The target is a bacterial RelE-family toxin, part of a toxin-antitoxin system.

Target sequence: MQYPDAEQPLKAWVDEAKNAQWRSPHDIKEKYKNASILKNNRVVFNIKGNEYRLIVSIFYPAGWLYIKFIGTHKQYDTIDANIIELKEFKK

Starting nanobody, numbered sequentially along the chain: QVQLVESGGGLVQPGGSLRLSCAASGFTFSGDEIDQMGWFRQAPGQGLEAVAAIKLKSGTAYYADSVKGRFTISRDNSKNTLYLQMNSLRAEDTAVYYCAARKRGLYIYFGGPAYWGQGTLVTVSS

Predicted complex (target, then binder):
Amino acid sequence: MQYPDAEQPLKAWVDEAKNAQWRSPHDIKEKYKNASILKNNRVVFNIKGNEYRLIVSIFYPAGWLYIKFIGTHKQYDTIDANIIELKEFKK
Amino acid sequence: QVQLVESGGGLVQPGGSLRLSCAASGFTFSGDEIDQMGWFRQAPGQGLEAVAAIKLKSGTAYYADSVKGRFTISRDNSKNTLYLQMNSLRAEDTAVYYCAARKRGLYIYFGGPAYWGQGTLVTVSS
């Protein structure tokens, strides 16, 4: 566990995302006003205020949702949010 | 246990067509374990991009805007095989294409689909 203080906020996000049925970025922005909408169907969420960033890729038509990054805002500043892939599932 | 094996990639001229196949083993399309399958692609230097998905029970198909009207996803339950018919191919369709499966009841994934293959390369070039 790399970020113990993010665990409960991230669980809360996961619970909401499971039930959300987001059909477009508009649906996300209604609930998550501070989320950033990126190219290629990616969204950046803030977790535990502004301490952590969560990047998710969403295939809206079919409802497939993939976590691509979770880290501190400092770590986020070192990556390209438009293309990063999670190390465990890289090809 | 679950294995997905893609085939049908190759070199094709712009405007041409290819049909990709994905043979599945370790589960059946008629079973309850996997509820959707799809095709993803990754071009050089790019992130993984969803292309199309299909609900295995109903046959309902979904497409990325970039491929609508050109690509058709389908499946044959008797052969346990997924297909992607790609027509009117363009240079920007050049990528490694991956077959993928989604477990029923699992809506959020880390990195990519729960199961996916080794990929098949599609190159669209003069």

Every structure and binding outcome here comes from computation, with nothing measured in the laboratory.

## Mutant 1

Problem: In the binder's CDR3 loop, Tyr109 makes backbone hydrogen bonds with target Leu65 and Ile67 and rests on Tyr66. Binder Phe110 touches target Ile67, Leu86 and Phe89. What do Y109S and F110W do?

Solution: They are predicted to improve binding, and this mutant becomes the baseline. Ser109 keeps the backbone bonds, which need no aromatic ring. Trp110 trades target Phe89 for Ile70 and may fill this hydrophobic patch better, though neither change is tested alone.

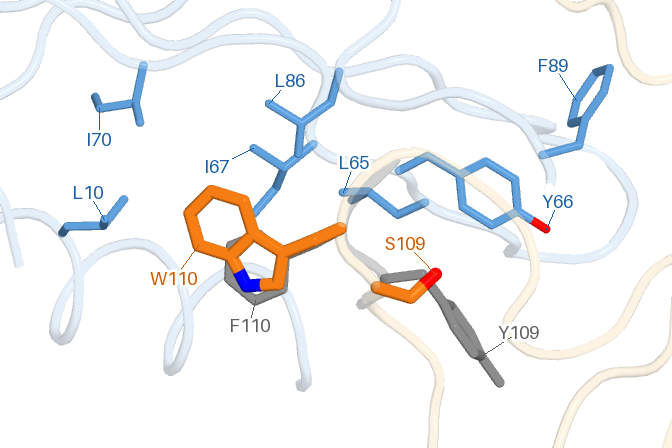
Y109S and F110W, with old side chains gray and new ones orange, near target Leu65, Ile67, Ile70 and Leu86 in blue. In every panel, a dashed line is a polar contact in that particular model; the description keeps to bonds found in a majority of the models.

## Mutant 2

Problem: Binder Tyr107 and Ser109 pair with the target's backbone, while Trp110 lies against target Ile67, Ile70 and Leu86. How do Y107D, S109Y and W110P fare?

Solution: The trio is expected to hurt, so the baseline stays. Tyr109 regains target Tyr66, but Asp107 loses its backbone bond and Pro110 only grazes the patch. Proline probably covers too little surface and may distort the pairing.

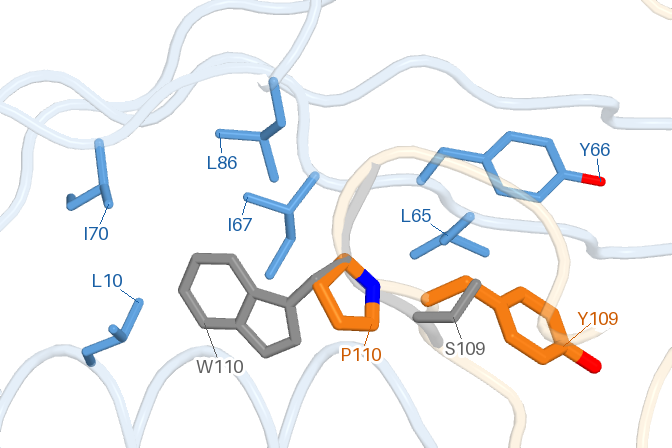
S109Y and W110P beside target Tyr66, Ile67, Ile70 and Leu86.

## Mutant 3

Problem: Gly38 in CDR1 skims target Trp64. In CDR3, Tyr107 bonds to the backbone of target Leu65, and Ile108 touches target Ala17, Lys18, Leu65 and Ile67. What follows from G38E, Y107R and I108V?

Solution: The changes are predicted to boost binding, and all three carry forward. Glu38 hydrogen-bonds to target Tyr66 and Val108 keeps the same partners, while binder framework residues Phe40 and Leu48 lose contacts. Arg107 adds packing against target Trp64 and hydrogen bonds to the backbone of Ala17, Lys18, Ala20 and Gly63. Arginine's reach and multiple donors suit backbone carbonyls, making this network a plausible contributor.

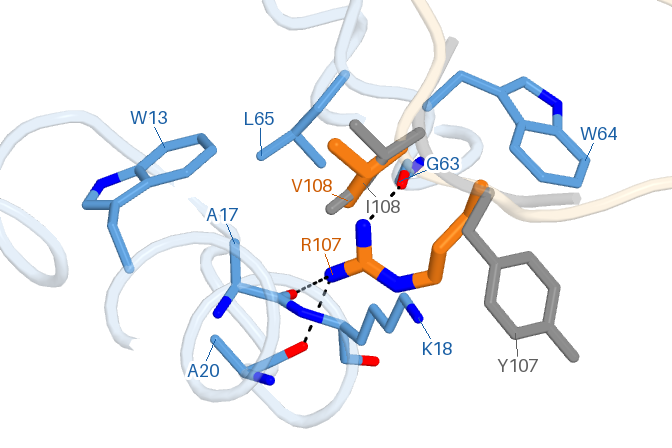
Y107R and I108V among target Ala17, Lys18, Ala20, Gly63 and Leu65.

## Mutant 4

Problem: Tyr62 in CDR2 sits against target Phe59, Pro61 and Ala62. Binder Val108 lies between the target's helix, at Ala17 and Lys18, and its strand, at Leu65 and Ile67. What about Y62F with V108Y?

Solution: This pair is predicted to impair binding and is dropped. Phe62 retains its partners, whereas Tyr108 exchanges target Ala17 for Val14. The ring may be too bulky for valine's niche.

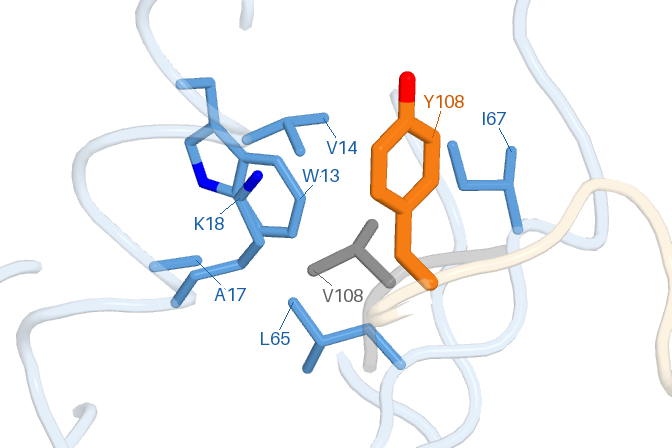
V108Y near target Val14, Ala17, Lys18 and Leu65.

## Mutant 5

Problem: Binder Arg107 holds its hydrogen-bond network, and the backbone of Gly111, also in CDR3, bonds to target Ile67 and Lys68. What happens with R107F and G111I?

Solution: They are expected to hurt badly, and the baseline stands. The binder shifts, leaving Phe107 on target Val14 and Ile111 scarcely reaching target Ile67. Phenylalanine's side chain cannot donate hydrogen bonds, and isoleucine probably obstructs glycine's close approach.

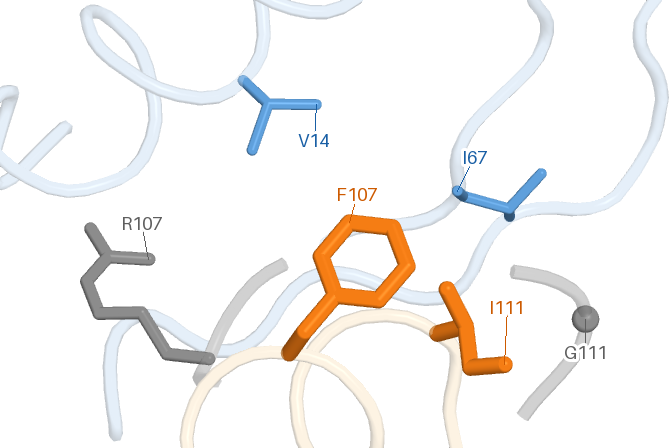
R107F and G111I near target Val14 and Ile67, with the old binder overlaid on the new pose.

## Mutant 6

Problem: Binder Glu38 hydrogen-bonds to target Tyr66, while Ala114 in CDR3 has no lasting contact. What is the effect of E38G and A114S?

Solution: Predicted binding is about the same, so neither is adopted. Ser114 stays free and Gly38 loses the bond, but binder Phe40 regains target Trp64 and Tyr66, and binder Leu48 bonds again to target Glu85. These gains may offset the loss.

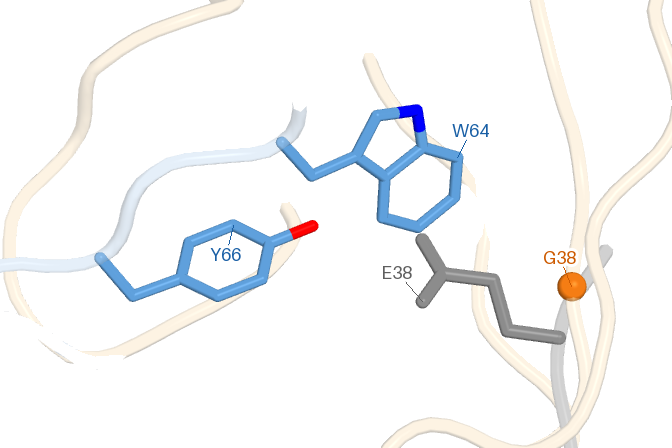
E38G beside target Trp64 and Tyr66.

## Mutant 7

Problem: In CDR2, Ala53 brushes target Phe59 and Lys55 has no stable partner. Binder Arg107 bridges the target's helix and strand. How do A53S, K55T and R107Y compare?

Solution: The set is predicted to diminish binding and is discarded. Ser53 meets target Trp64, and Thr55 remains free. Tyr107 keeps target Trp64 and Leu65 but loses arginine's side-chain bonds, the likeliest cost.

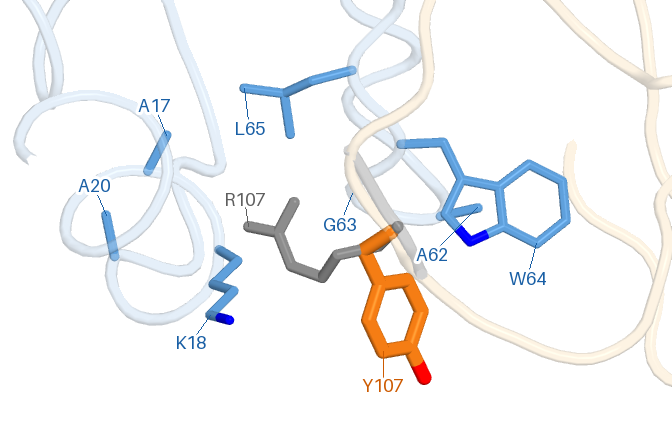
R107Y near target Ala17, Lys18, Trp64 and Leu65.

## Mutant 8

Problem: In CDR3, Arg102 leans on target Trp64, Val108 fills its niche and Ala114 is unengaged. What do R102P, V108I and A114S bring?

Solution: They are expected to hurt, and none is kept. Ile108 preserves valine's contacts and Ser114 adds none. Pro102 loses hold of target Trp64, which may account for the decline.

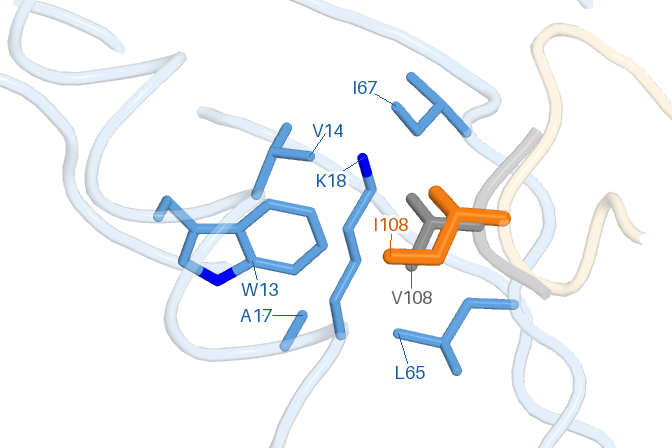
V108I amid target Ala17, Lys18, Leu65 and Ile67.

## Mutant 9

Problem: Asp32 in CDR1 makes no persistent contact. What if D32N accompanies R102P and V108I, which again replace a partner of target Trp64 and the valine between helix and strand?

Solution: This combination is also predicted to impair binding, leaving the baseline in place. Asn32 is unengaged, Ile108 loses target Ile67, and Pro102 again lacks a partner. The repeat points toward the shared changes.

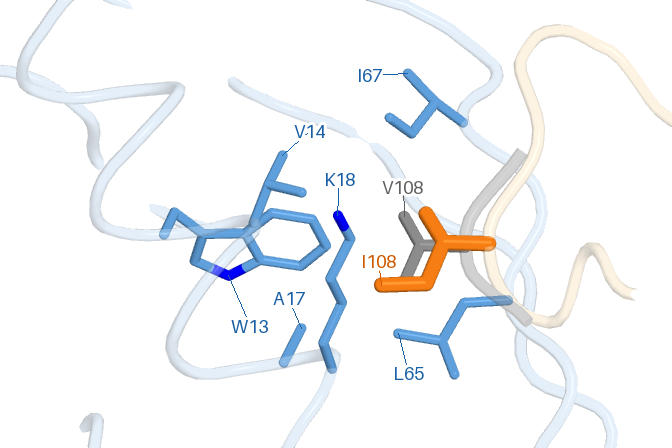
V108I with target Val14, Ala17, Leu65 and Ile67.

## Mutant 10

Problem: Ser30 in CDR1 has no regular partner, and binder Val108 touches target Ala17, Lys18, Leu65 and Ile67. Where do S30T and V108I lead?

Solution: Little difference in binding is expected, and the baseline is retained. Thr30 stays free and Ile108 keeps valine's partners. Isoleucine seems tolerated, making R102P the likelier liability in mutants 8 and 9.

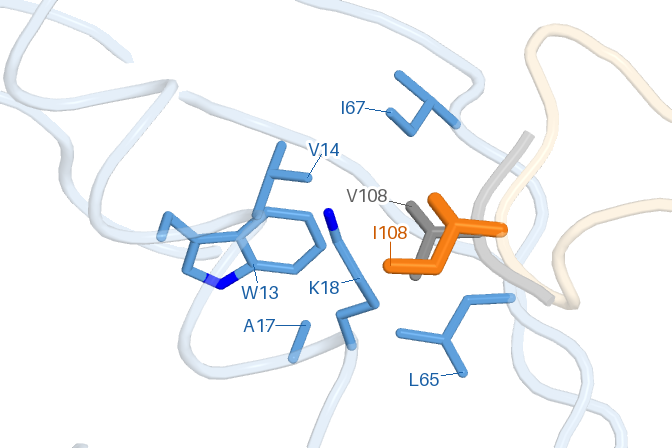
V108I alongside target Ala17, Lys18, Leu65 and Ile67.

## Mutant 11

Problem: Binder Arg107 and Val108 both engage target Ala17, Lys18 and Leu65. What does pairing R107G with V108I do?

Solution: It is predicted to diminish binding sharply and is rejected. Ile108 keeps its contacts, but Gly107 retains only the backbone bond to target Leu65. Since V108I appears tolerated, this is the clearest evidence for the arginine side chain.

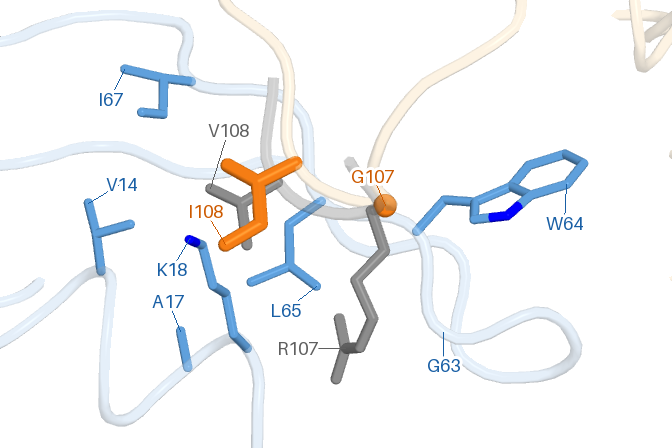
R107G and V108I near target Ala17, Lys18, Gly63 and Leu65.

## Mutant 12

Problem: Binder Glu38 bonds to target Tyr66, and binder Val108 nestles between helix and strand. What comes of E38D and V108L?

Solution: The pair is expected to hurt greatly and is set aside. The binder docks differently, with Asp38 bonding to target Trp64 and Leu108 against target Trp22. A shorter acid or a differently branched side chain may fit the original site poorly, but the contacts cannot say which.

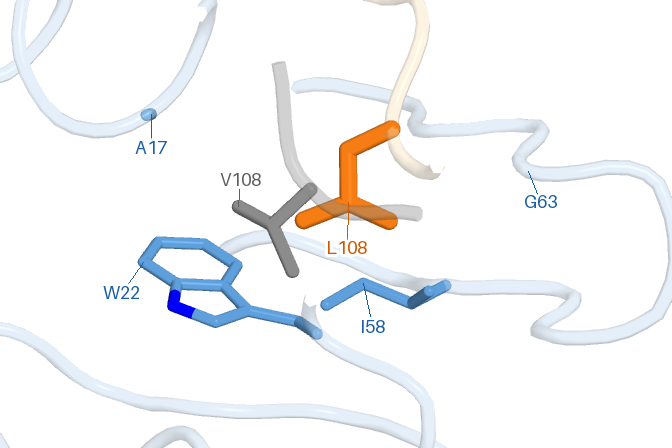
V108L near target Ala17 and Trp22, with the old binder superimposed on the new pose.

## Mutant 13

Problem: In CDR3, Leu106 grazes target Lys18 and Trp64, and Gly111 bonds to target Ile67 and Lys68. How do L106V and G111A fare?

Solution: They are predicted to impair binding severely, so the baseline holds. Val106 has no stable contact, Ala111 gives up the backbone bonds and touches target Glu88, and binder Arg107 loses much of its network. Even a methyl group at position 111 may disrupt the pairing.

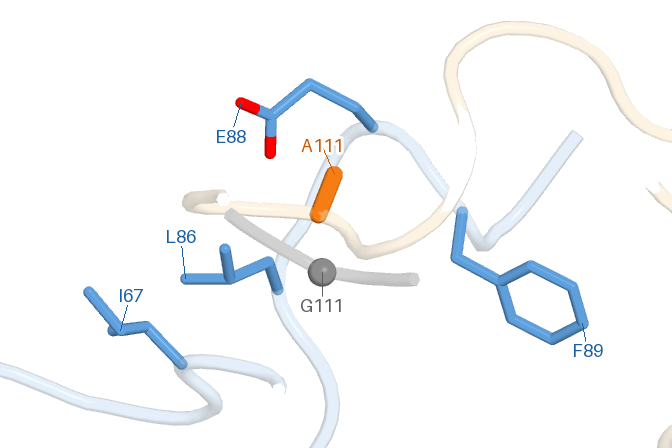
G111A near target Ile67, Leu86, Glu88 and Phe89.

## Mutant 14

Problem: Binder Arg107 anchors CDR3 to the target's backbone, while Gly112, further along the loop, skims target Tyr66 and Phe89. What about R107Y with G112A?

Solution: These changes are expected to hurt substantially and are dropped. Tyr107 disengages, Ala112 only brushes target Leu86 and Glu88, and binder Val108 and Trp110 lose contacts. Replacing glycine may reshape the loop, compounding the loss of arginine.

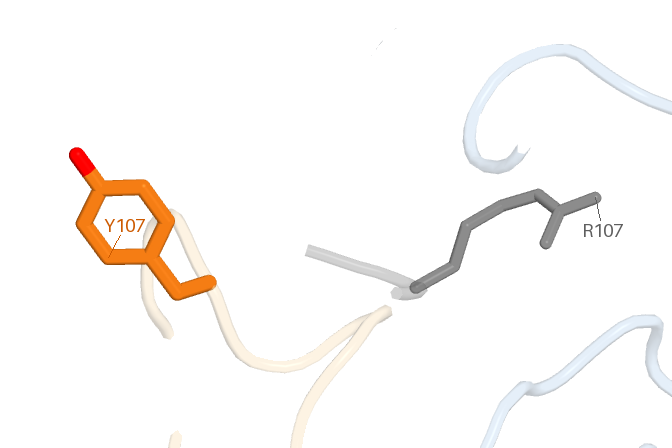
R107Y with the old binder overlaid on the new pose and no target residue near enough to draw.

## Mutant 15

Problem: Binder Arg102 and Arg107 both touch target Trp64, and binder Gly112 lightly meets target Tyr66 and Phe89. What do R102N, R107H and G112T do?

Solution: Together they are predicted to diminish binding greatly, and none carries forward. Asn102 hardly reaches target Tyr66, Thr112 rests on target Phe89, and His107 keeps only the bond to target Leu65. Histidine is probably too short to rebuild arginine's network.

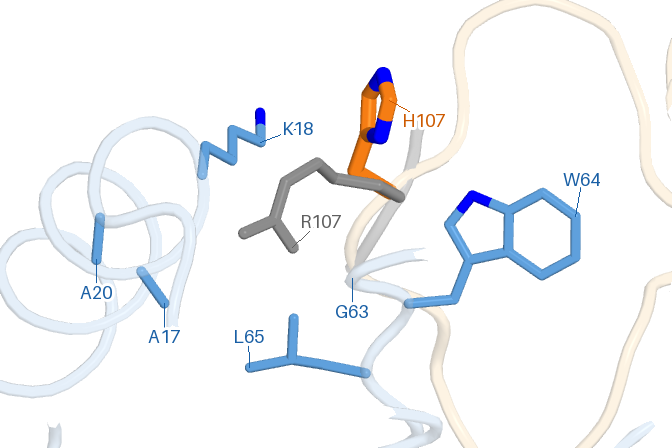
R107H among target Ala17, Ala20, Gly63 and Leu65.

## Mutant 16

Problem: Binder Arg107 and Gly111 fasten the ends of the paired stretch, at target Leu65 and Ile67 respectively. What happens with R107V and G111W?

Solution: This mutant is expected to hurt binding severely and is discarded. Val107 makes only glancing contact, Trp111 lies on target Leu86, and binder Ser109 loses its bond to target Leu65. The pairing appears to fray from both ends.

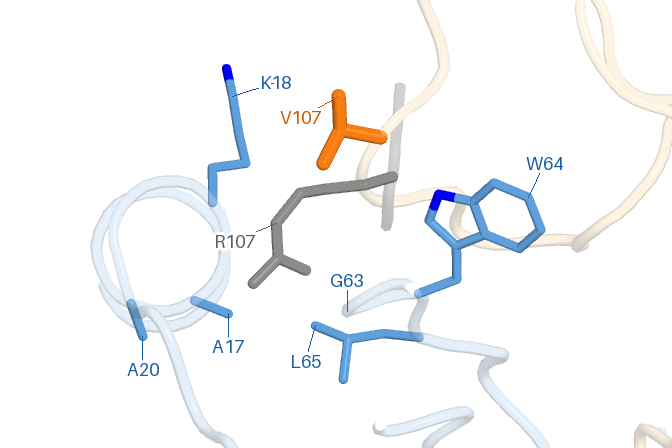
R107V beside target Gly63, Trp64 and Leu65.

## Mutant 17

Problem: Binder Arg102 rests on target Trp64, and binder Gly111 bonds to target Ile67 and Lys68. How do R102F and G111Y compare?

Solution: The baseline stays, as the pair is predicted to impair binding strongly. Phe102 finds target Tyr66, but Tyr111 loses the backbone bonds and just grazes target Glu88. Every replacement tried for Gly111 loses these bonds, suggesting that they need glycine's small size or flexibility.

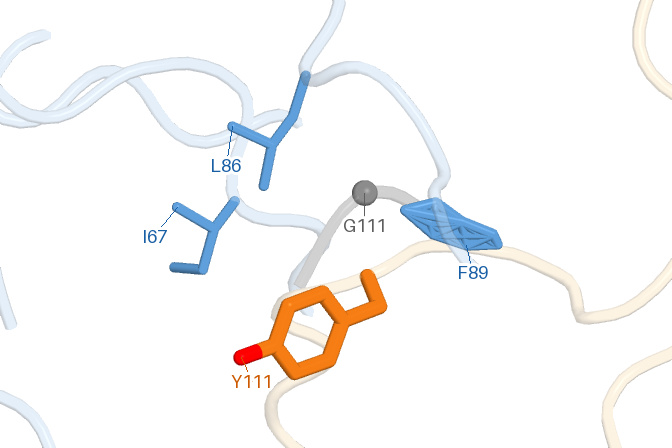
G111Y near target Ile67, Leu86 and Phe89.

## Mutant 18

Problem: Binder Glu38 bonds to target Tyr66, and binder Arg102 lies against target Trp64. What results from E38G with R102P?

Solution: The pair is predicted to boost binding and becomes the baseline. Pro102 now contacts target Trp64, which Gly38 only skims. Binder Phe40 regains target Trp64 and Tyr66, and binder Leu48 recovers its bond to target Glu85, although binder Gln36, Arg107 and Val108 each lose a contact. Neither change brings a gain in its earlier combinations, so they may cooperate: removing glutamate could let proline and Phe40 settle against the target's rings.

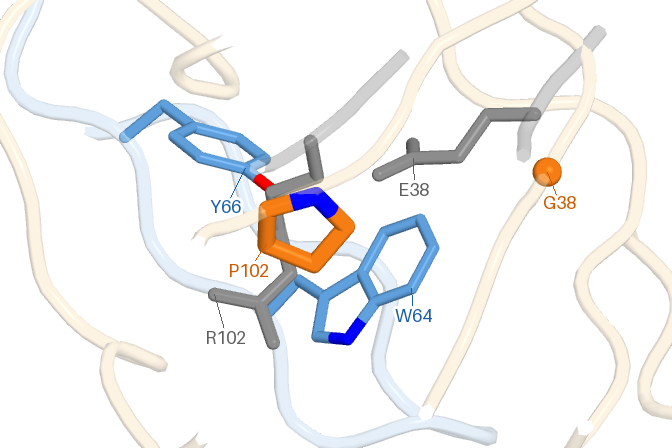
E38G and R102P beside target Trp64 and Tyr66.

## Mutant 19

Problem: Gln36 in CDR1 and Pro102 in CDR3 touch target Trp64, while binder Trp110 covers target Leu10, Ile67, Ile70 and Leu86. What do Q36P, P102L and W110F do?

Solution: They are expected to hurt greatly and are not kept. Pro36 and Leu102 still meet target Trp64, with leucine also reaching Tyr66, but binder Phe40 loses that tryptophan. Phe110 misses target Leu10 and Ile70. The smaller ring and a proline-constrained CDR1 could both contribute.

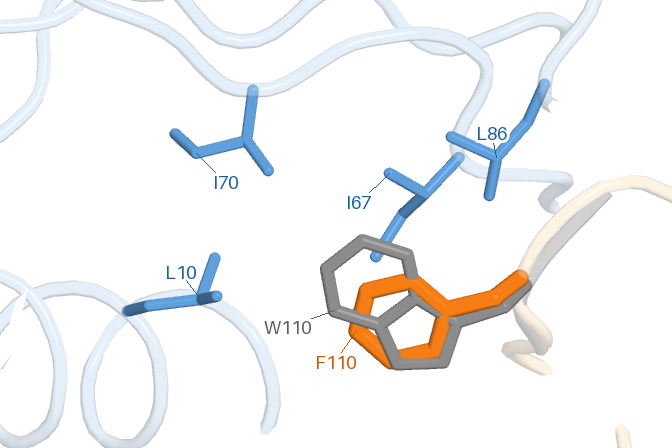
W110F among target Leu10, Ile67, Ile70 and Leu86.

## What the target wants

Mutant 18 is the best design overall. It carries R102P, Y107R, I108V, Y109S and F110W, which together are predicted to improve binding greatly over the start.

Final sequence: QVQLVESGGGLVQPGGSLRLSCAASGFTFSGDEIDQMGWFRQAPGQGLEAVAAIKLKSGTAYYADSVKGRFTISRDNSKNTLYLQMNSLRAEDTAVYYCAAPKRGLRVSWGGPAYWGQGTLVTVSS

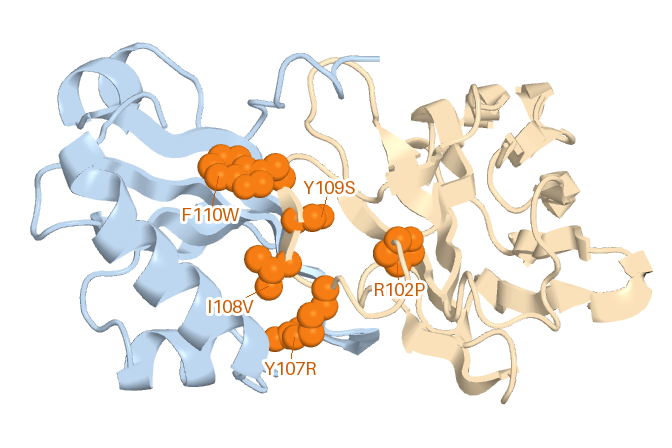
The final complex, with the target pale blue, the binder pale orange and side chains that differ from the start as orange spheres.

The predictions favor a CDR3 whose residues 107 to 111 pair with the target's strand at Leu65 and Ile67. On the binder, they favor arginine at 107 to reach backbone carbonyls, valine or isoleucine at 108 between helix and strand, tryptophan at 110 for the hydrophobic patch, and glycine at 111. Serine suffices at 109, where the backbone does the work.

Around this core, the preferred design places binder Phe40, Pro102 and Pro113 against the aromatic surface of target Trp64 and Tyr66, while binder Ala50 and Tyr62 cover target Phe59. Proline at binder position 102 is favored only alongside glycine at 38.

The predictions argue against replacing binder Arg107 or Gly111. More tentatively, since other changes come along each time, they also discourage shrinking Trp110, adding a side chain at Gly112, or putting tyrosine or leucine at 108.